# A nanobody against holo-[acyl-carrier-protein] synthase

The target is holo-[acyl-carrier-protein] synthase from an unclassified Pseudoclavibacter, an enzyme that attaches the phosphopantetheine arm to acyl carrier protein. The site spans helices and an adjoining loop, and it mixes hydrophobic side chains with charged ones.

Target sequence: MIAGIGLDTVNLDRFAEHLQRTPKLRERLFSPLELRGADESRGTDKLRVADGQDGDRDQETTDAGTVEQHPKHMTRALRPEQLAARFAAKEALIKALGGGVRGFRFADISVVNDAHGAPRFELTGAIASHVQSRGLHLHVSLTHDAPVAQAFVVAETLD

Starting nanobody sequence: EVQLVESGGGLVQPGGSLTLSCAASGFDFEDYDMAWYRQAPGKKRELVAGIFLGLLTKYMDSVKGRFTISRDNAKNSVYLQMNSLRAEDTAVYYCAASEDGYFDFDYWGQGTLVTVSS

Predicted complex (target, then binder):
């Protein structure tokens, strides 16, 4: 059963200007996981020989599905348009939840990619507790195409 | 010591305008999120407008297009321009500040009364 829907659109140039002008904005809006371009899920720092090579950091791969796709493509830092899309996703999530969640930080919401490149939420803190207490299952889609980034979120109950 | 001092409240006729001001001291102003809340008699305190992370503004639906929040970091001040005022805008208006926390404010001013009456 659909419990809520959220949509948000972010202007790319205005968002990039905000990031440039406000030194703490990145850390306030994004988790450490997001700012490192999926560092914790990146195979380079955790390149394990499970996929055939021992200890070679240059042999990063996501074909085993243990980390999101090709962390090397993310260059350790997300581009402004990628950040804008993730911010749009967080705003869309808040709308999908009905706007009643308080006491959370934007950095408590992480938008990460699964092994197939599909975006997913990883939540901590007050917003995680809220979602869990309502038994919600979250779906998110993002895109960016100048001049905007967009995100769409569906919250549903599995009953 | 963190202090927030509101001013600019008063009596105004419906359709009129007021500008509220909040002077802040005791913290690094540009690092804080700022907001205006209001509380009508017998009602819960409610968010009117917030300005977050220096640049991101949010408004309650009933004031969108009528109210504008702004900040002046050089003067350590936040403002609420209120236009097209209605009787239901009558309330005590409070300035609020927080270092981090989406709509979870730690510091509050004493409030300034706005009365909209013909």
């Amino acid at each position: 059963m659909i419990a809520g829907i959220g949509l948000d659109t972010v202007n790319l140039d205005r968002f990039a200007e905000h990031l440039q002008r406000t030194p703490k904005l990145r850390e306030r809006l994004f988790s450490p996981l997001e700012l490192r371009g999926a560092d914790e899920s990146r195979g380079t720092d955790k390149l394990r020989v499970a996929d055939g090579q021992d200890g070679d950091r240059d042999q990063e791969t996501t074909d085993a599905g243990t980390v999101e796709q090709h962390p090397k493509h993310m260059t350790r830092a997300l581009r402004p348009e990628q950040l804008a899309a993730r911010f749009a996703a967080k705003e869309a999530l808040i709308k999908a939840l009905g706007g009643g969640v308080r006491g959370f930080r934007f950095a408590d919401i992480s938008v990460v990619n699964d092994a197939h490149g599909a975006p997913r939420f990883e939540l901590t803190g007050a917003i995680a507790s809220h979602v869990q207490s309502r038994g919600l299952h979250l779906h998110v889609s993002l895109t960016h195409d100048a001049p905007v980034a967009q995100a769409f979120v569906v919250a549903e109950t599995l009953d | 010591e963190v202090q927030l001092v509101e001013s600019g409240g008063g009596l105004v006729q419906p359709g009129g305008s007021l500008t509220l001001s909040c002077a802040a001291s005791g913290f690094d102003f540009e690092d804080y999120d700022m907001a205006w809340y209001r509380q009508a008699p017998g009602k819960k305190r409610e968010l009117v407008a917030g300005i977050f992370l220096g640049l991101l503004t949010k408004y309650m639906d009933s004031v969108k297009g009528r109210f504008t929040i702004s900040r002046d970091n050089a003067k350590n001040s936040v403002y609420l321009q209120m236009n097209s005022l209605r009787a239901e805008d009558t309330a005590v208006y409070y300035c609020a500040a927080s270092e981090d926390g989406y709509f979870d404010f730690d510091y509050w001013g004493q409030g300034t009364l706005v009365t909209v009456s013909s």

All structures and outcomes here are computed predictions, and real binding may differ. Residues are numbered sequentially along each chain, without an antibody numbering scheme.

At the start, the binder's CDR1 loop faces target Lys24 and Arg28, its CDR2 lies against the helices, and its CDR3 follows the target loop from Arg102 to Arg105. Each round mutates the running best, initially this starting design.

## CDR2 and its neighbours

Round 1. Is D31Y/L53I predicted to weaken or strengthen the binder's grip on the target?

Result: Neither, the predicted grip is essentially unchanged, and the starting design stays. Binder Tyr31 trades a salt bridge with target Lys24 for packing against it and a backbone hydrogen bond to Arg28. Binder Leu53 rests on target Leu25, Arg28 and Leu29, whereas isoleucine only grazes the surface. The two effects may cancel, or both may be small.

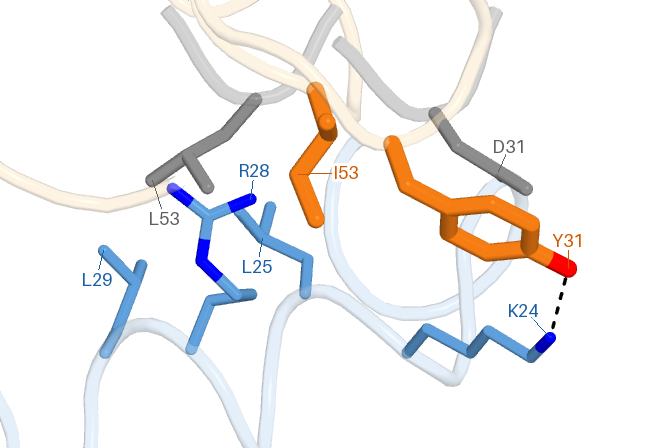
D31Y/L53I near target Lys24, Leu25, Arg28 and Leu29, with old side chains gray, new ones orange and target residues blue. In every panel, a dashed line is a polar contact in that particular model; the text counts only contacts that most of the models share.

Round 2. Could L55W/E99D cost the binder some of its grip?

Result: No, the modelled grip tightens, and both mutations are carried forward. Binder Leu55 meets target His18, while the broad tryptophan ring also reaches Phe87. Binder Tyr102 gains a backbone hydrogen bond with target Gly103. Meanwhile, target Arg28 loses its backbone hydrogen bond with binder residue 99 and its salt bridge with binder Asp100. This pair alone cannot tell us which mutation helps.

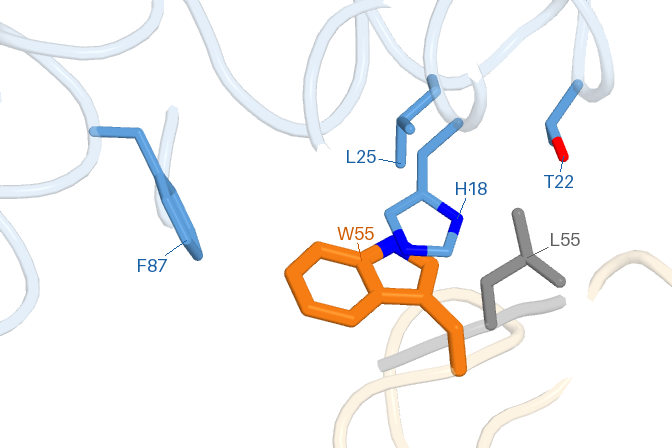
L55W with target His18, Thr22, Leu25 and Phe87.

Round 3. Does the F52I variant still hold onto the target as well as before?

Result: Yes, and it is predicted to hold far better, becoming the running best. Binder Phe52 has no lasting target contact, and isoleucine only brushes target Phe106, though binder Asp100 regains its salt bridge with target Arg28. So light a touch hardly explains the gain; perhaps the smaller side chain lets the surrounding loops settle.

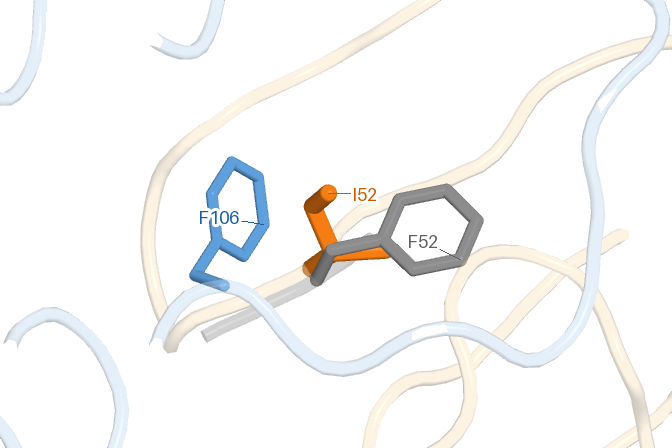
F52I beside target Phe106.

Round 4. Does the D99E variant retain less affinity than the running best?

Result: No, its predicted affinity is about the same, so binder Asp99 stays. Either acid merely skims target Arg28. Since reversing this mutation changes so little, tryptophan is the likelier source of the gain in round 2.

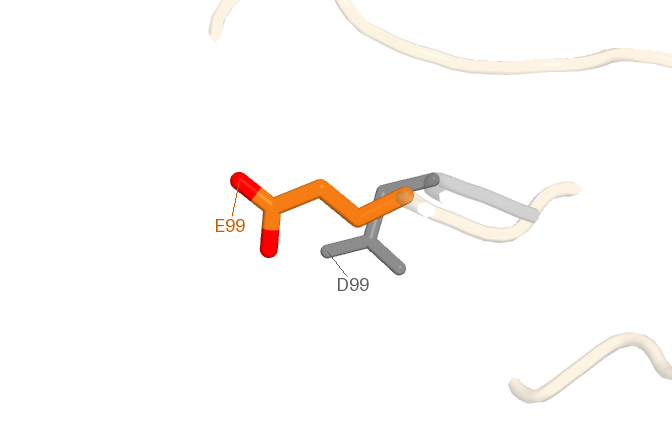
D99E, with no target residue near enough to be drawn.

## The helical face and target Arg28

Round 5. Would you expect W55I to weaken or strengthen the grip?

Result: It greatly weakens the predicted grip and is dropped. In the running best, binder Trp55 now spans target Phe15, His18, Leu25 and Phe87. Isoleucine misses Phe15, and binder Leu53 loses target Phe87, although binder Leu56 picks up target Glu91. Being hydrophobic seems insufficient here without the reach of a large ring.

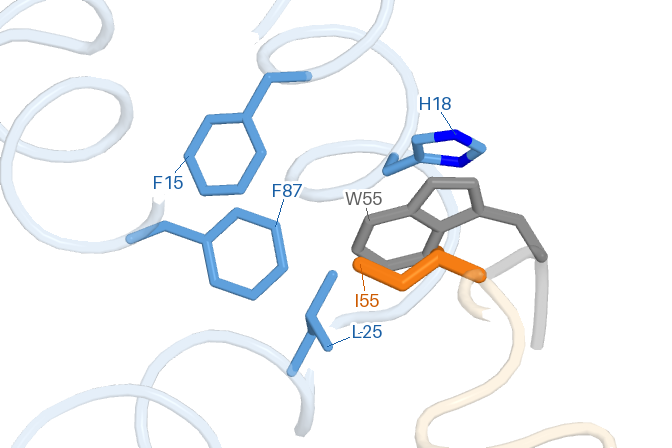
W55I among target Phe15, His18, Leu25 and Phe87.

Round 6. Could W55Y cost the binder some of its grip?

Result: Yes, the computed grip loosens, so tryptophan stays. Binder Tyr55 keeps target His18 and Leu25 but gives up Phe15 and Phe87. The penalty is milder than with isoleucine, suggesting that a single aromatic ring partly replaces tryptophan's fused pair.

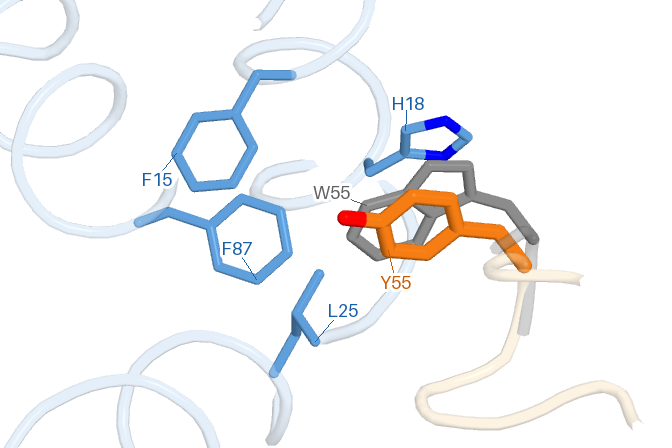
W55Y among target Phe15, His18, Leu25 and Phe87.

Round 7. Does the D31E/W55I variant hold on as well as the running best?

Result: No, it is expected to hold on far less well and is set aside. Binder Glu31 keeps the negative charge but exchanges the salt bridge to target Lys24 for a backbone hydrogen bond to Arg28. Binder Ile55 again misses target Phe15, and new packing by binder Leu56 on target Phe87, Glu91 and Phe106 does not compensate. W55I is so costly alone that we cannot judge D31E.

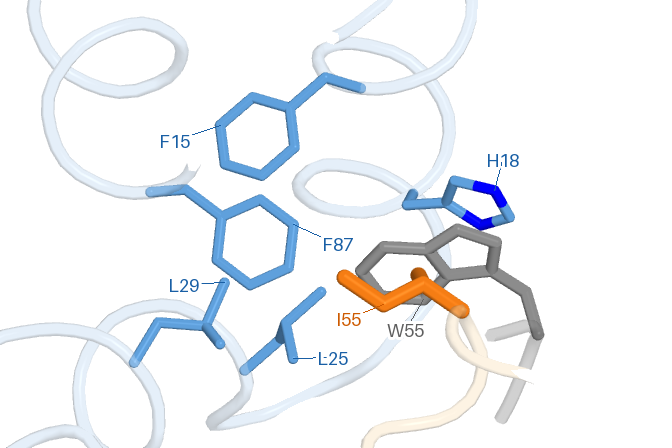
W55I with target Phe15, His18, Leu25, Leu29 and Phe87.

Round 8. Does the D33N/W55L variant retain less affinity than the running best?

Result: Yes, it retains far less predicted affinity, and neither mutation is kept. Neutral asparagine cannot reproduce the salt bridge from binder Asp33 to target Arg28. Binder Leu55 falls short of target Phe15, and binder Leu53 slips off target Phe87. Charge pairing and packing suffer together, so either could be responsible.

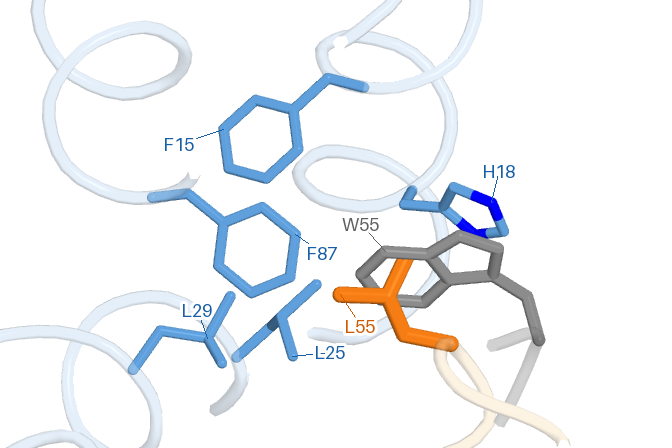
W55L with target Phe15, His18, Leu25, Leu29 and Phe87.

Round 9. Can you tell whether L53D weakens or strengthens the grip?

Result: It sharply weakens the modelled grip, so leucine stays. Binder Leu53 nestles among target Leu25, Leu29, Phe87 and Phe106. Aspartate abandons that cluster for a salt bridge with target Arg28, which loses its bridge to binder Asp100. The likely lesson is that swapping one ion pair for another cannot repay lost hydrophobic packing.

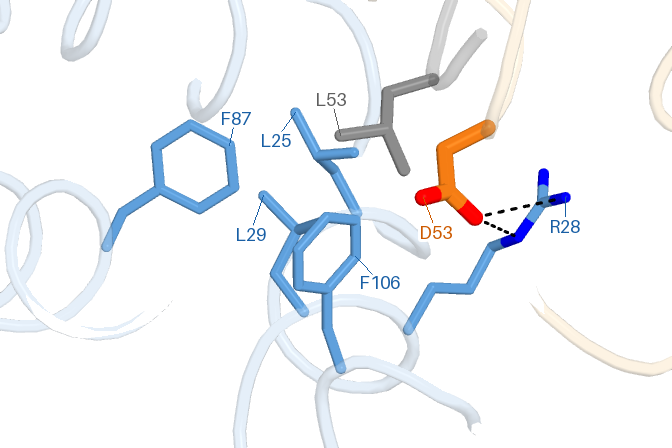
L53D with target Leu25, Arg28, Leu29, Phe87 and Phe106.

Round 10. Could D33L/L56F cost the binder some of its grip?

Result: Yes, the predicted grip loosens greatly, and the pair is discarded. Beforehand, binder Asp33 pairs with target Arg28, and binder Leu56 lightly touches target Phe87 and Glu91. The variant cannot be placed reliably on the target, so lost charge at binder position 33 and crowding at 56 remain only possibilities.

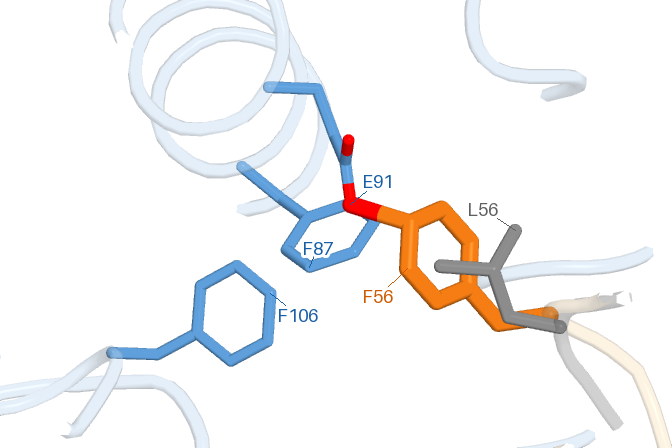
L56F with target Phe87, Glu91 and Phe106.

Round 11. Does the L53V/W55I variant still hold on as well as before?

Result: No, its computed hold is far poorer, and the running best stands. The shorter binder Val53 keeps target Leu29 and Phe106 and meets Arg28, but loses Leu25 and Phe87. Binder Ile55 once more lacks target Phe15. Both side chains shrink, yet W55I could explain the drop alone, leaving valine's share unknown.

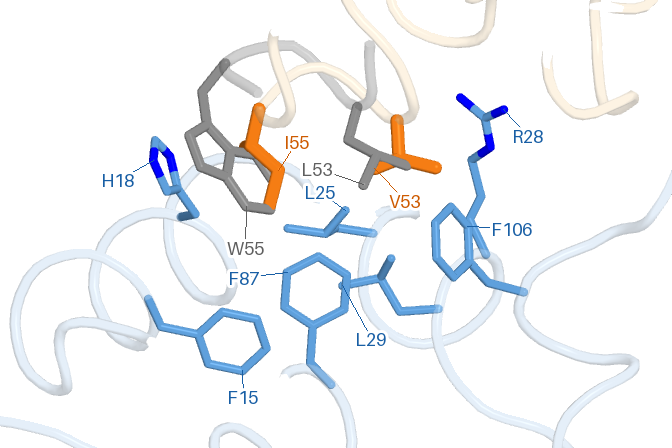
L53V/W55I with target Phe15, His18, Leu25, Arg28, Leu29, Phe87 and Phe106.

## CDR3 and CDR2 across the loop and helices

Round 12. Does the S98V variant retain less affinity than the running best?

Result: No, it is predicted to have more, and it becomes the running best. Neither serine nor valine at binder position 98 makes a persistent target contact, so the contacts do not explain the gain. A branched, nonpolar side chain might steady the base of CDR3.

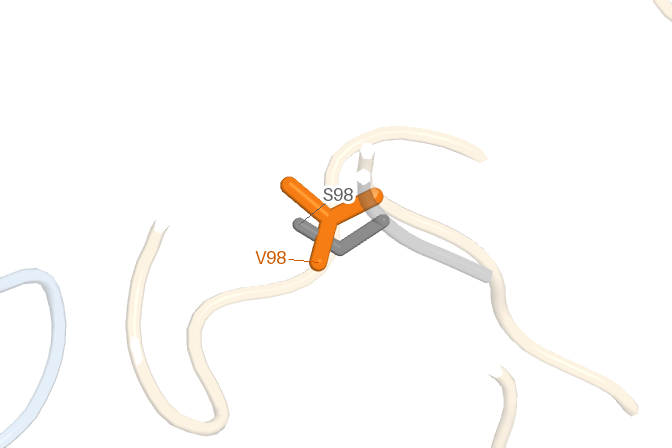
S98V, with no target residue close enough to show.

Round 13. Does D33E/D104M weaken or strengthen the grip?

Result: It weakens the predicted grip severely, and neither mutation is kept. Binder Glu33 still forms a salt bridge with target Arg28, and binder Met104 lies against target Gly103 as aspartate does. What disappears is the bridge from binder Asp100 to target Arg28. The longer glutamate may disturb how the acids share that arginine, though neither mutation is tested alone.

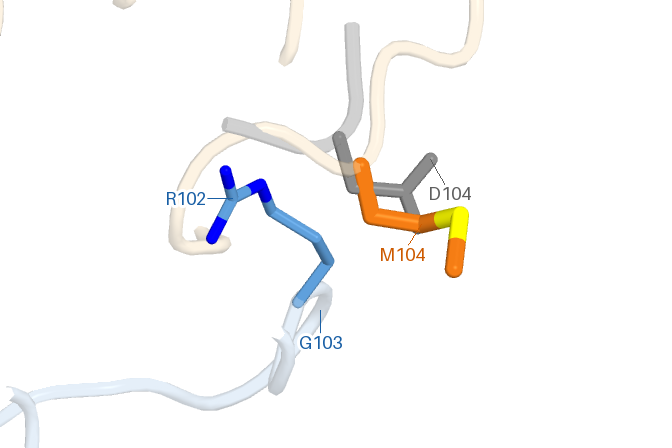
D104M beside target Arg102 and Gly103.

Round 14. Could L53K cost the binder some of its grip?

Result: Yes, the expected grip is far looser, and leucine stays. No dependable bound arrangement emerges for the variant. Binder Leu53 sits among target Leu25, Leu29, Phe87 and Phe106, so lysine would presumably bring a charge into oily surroundings, close to the target's positive Arg28.

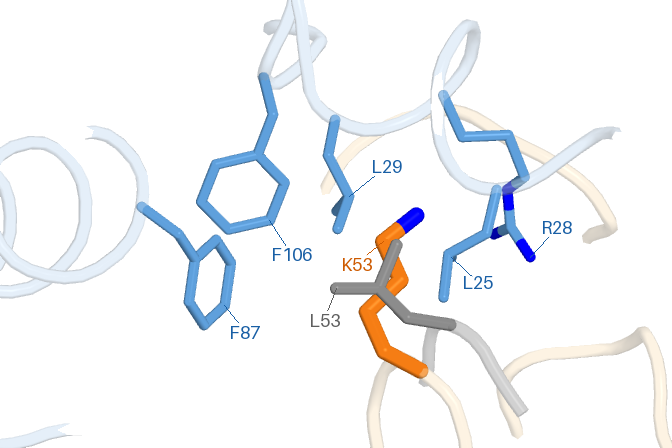
L53K with target Leu25, Arg28, Leu29, Phe87 and Phe106.

Round 15. Does the L53R/W55L variant hold onto the target as well as before?

Result: No, it is predicted to hold far less well and is dropped. Its position on the target is too uncertain to read contacts from. It puts a charge in place of binder Leu53 and removes the ring covering target Phe15, His18 and Phe87, and earlier rounds suggest that both could hurt.

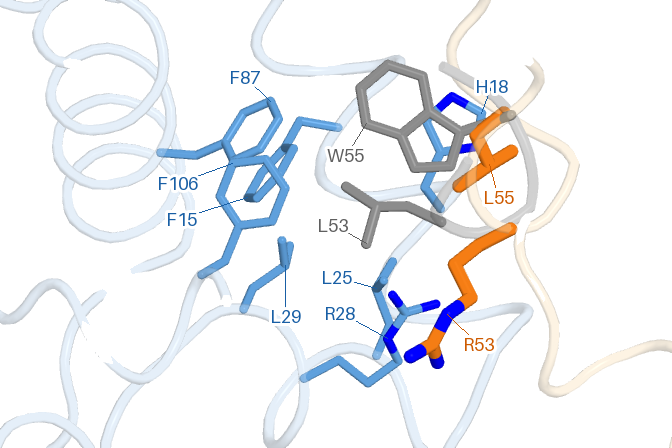
L53R/W55L laid onto the earlier design's pose, with target Phe15, His18, Leu25, Arg28, Leu29, Phe87 and Phe106.

Round 16. Does the Y102N variant retain less affinity than the running best?

Result: Yes, its computed affinity is far lower, so tyrosine stays. Binder Tyr102 presses against target Ile94, Phe104 and Phe106, while its backbone hydrogen bonds to those of target Gly103 and Phe104. Asparagine keeps only the packing on target Phe104, although binder Gly101 takes up a backbone bond with target Gly103. The ring probably both covers the hydrophobic patch and keeps the backbones aligned.

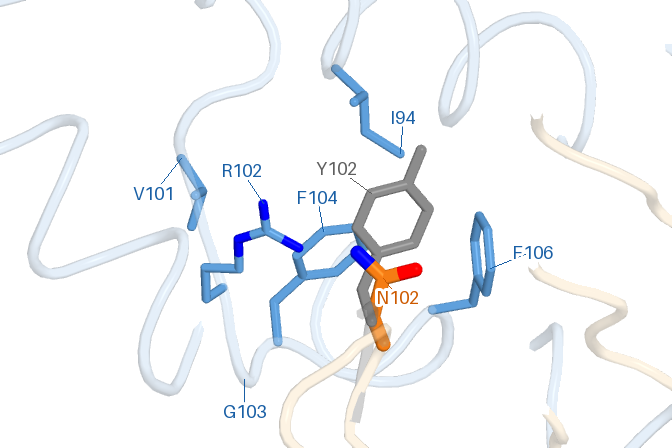
Y102N with target Ile94, Val101, Arg102, Gly103, Phe104 and Phe106.

Round 17. Would you say D104L weakens or strengthens the grip?

Result: Neither, the modelled grip is essentially unchanged, and aspartate is retained. Binder Leu104 keeps the contact with target Gly103 and adds Arg102, while binder Lys58 loses its salt bridge to target Glu91. These shifts may offset each other, but a negative charge at binder position 104 appears dispensable.

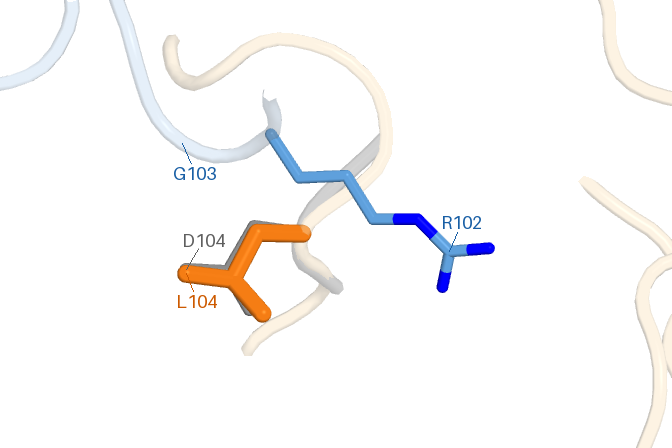
D104L beside target Arg102 and Gly103.

Round 18. Could W55T cost the binder some of its grip?

Result: Yes, the predicted grip loosens greatly, and tryptophan stays. Where binder Trp55 covers target Phe15, His18 and Phe87, small, polar threonine only grazes His18 and Arg21. Binder Leu53 also loses target Phe87, suggesting that the large ring helps seat this neighbour.

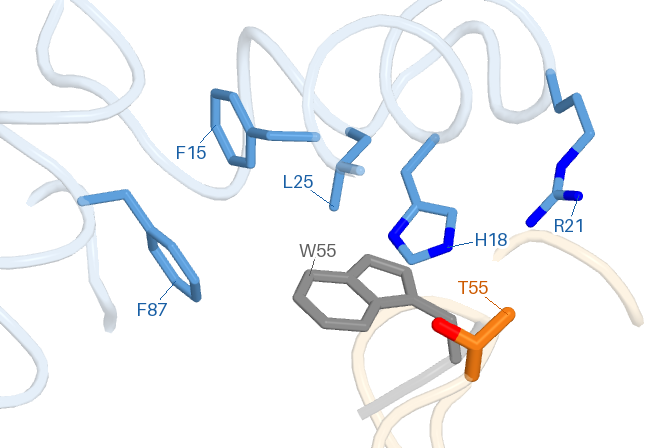
W55T with target Phe15, His18, Arg21, Leu25 and Phe87.

## The whole interface

The best design overall comes from round 12 and carries F52I/L55W/S98V/E99D. It is predicted to bind far better than the start, and its interface is modelled with confidence.

Final sequence: EVQLVESGGGLVQPGGSLTLSCAASGFDFEDYDMAWYRQAPGKKRELVAGIILGWLTKYMDSVKGRFTISRDNAKNSVYLQMNSLRAEDTAVYYCAAVDDGYFDFDYWGQGTLVTVSS

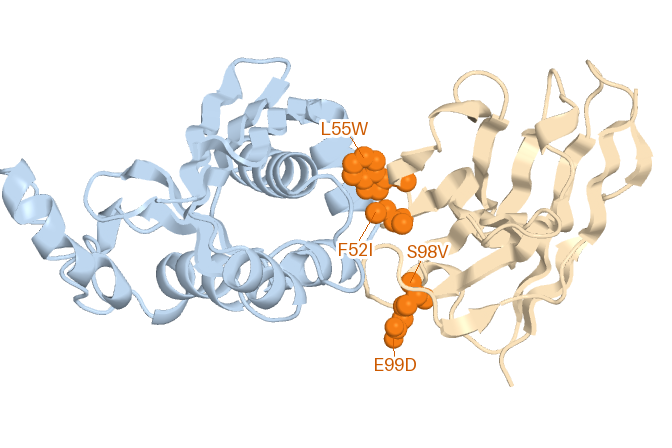
The final complex, with the target pale blue, the binder pale orange and side chains that differ from the start as orange spheres.

What, then, does this target want from a binder? The predictions favor a hydrophobic centre built on binder positions 53, 55 and 102. Leucine at 53 fits among target Leu25, Leu29, Phe87 and Phe106. Tryptophan at 55 spans target Phe15, His18 and Phe87. Tyrosine at 102 covers target Ile94, Phe104 and Phe106 while pairing its backbone with the target loop.

Around that centre, the favored design has binder Asp33 and Asp100 sharing target Arg28, although the evidence for Asp33 comes only from paired mutations. Salt bridges from binder Asp31 to target Lys24 and from binder Lys58 to target Glu91 look less critical, since each vanishes in a variant that fares about the same. The predictions also favor binder Ile52 and Val98 despite little or no target contact, and they accept either acid at 99 and leucine at 104.

They argue against a charge of either sign at binder position 53, smaller side chains at 55, trading the ring at 102 for a small polar group, and changes that disturb the acids around target Arg28.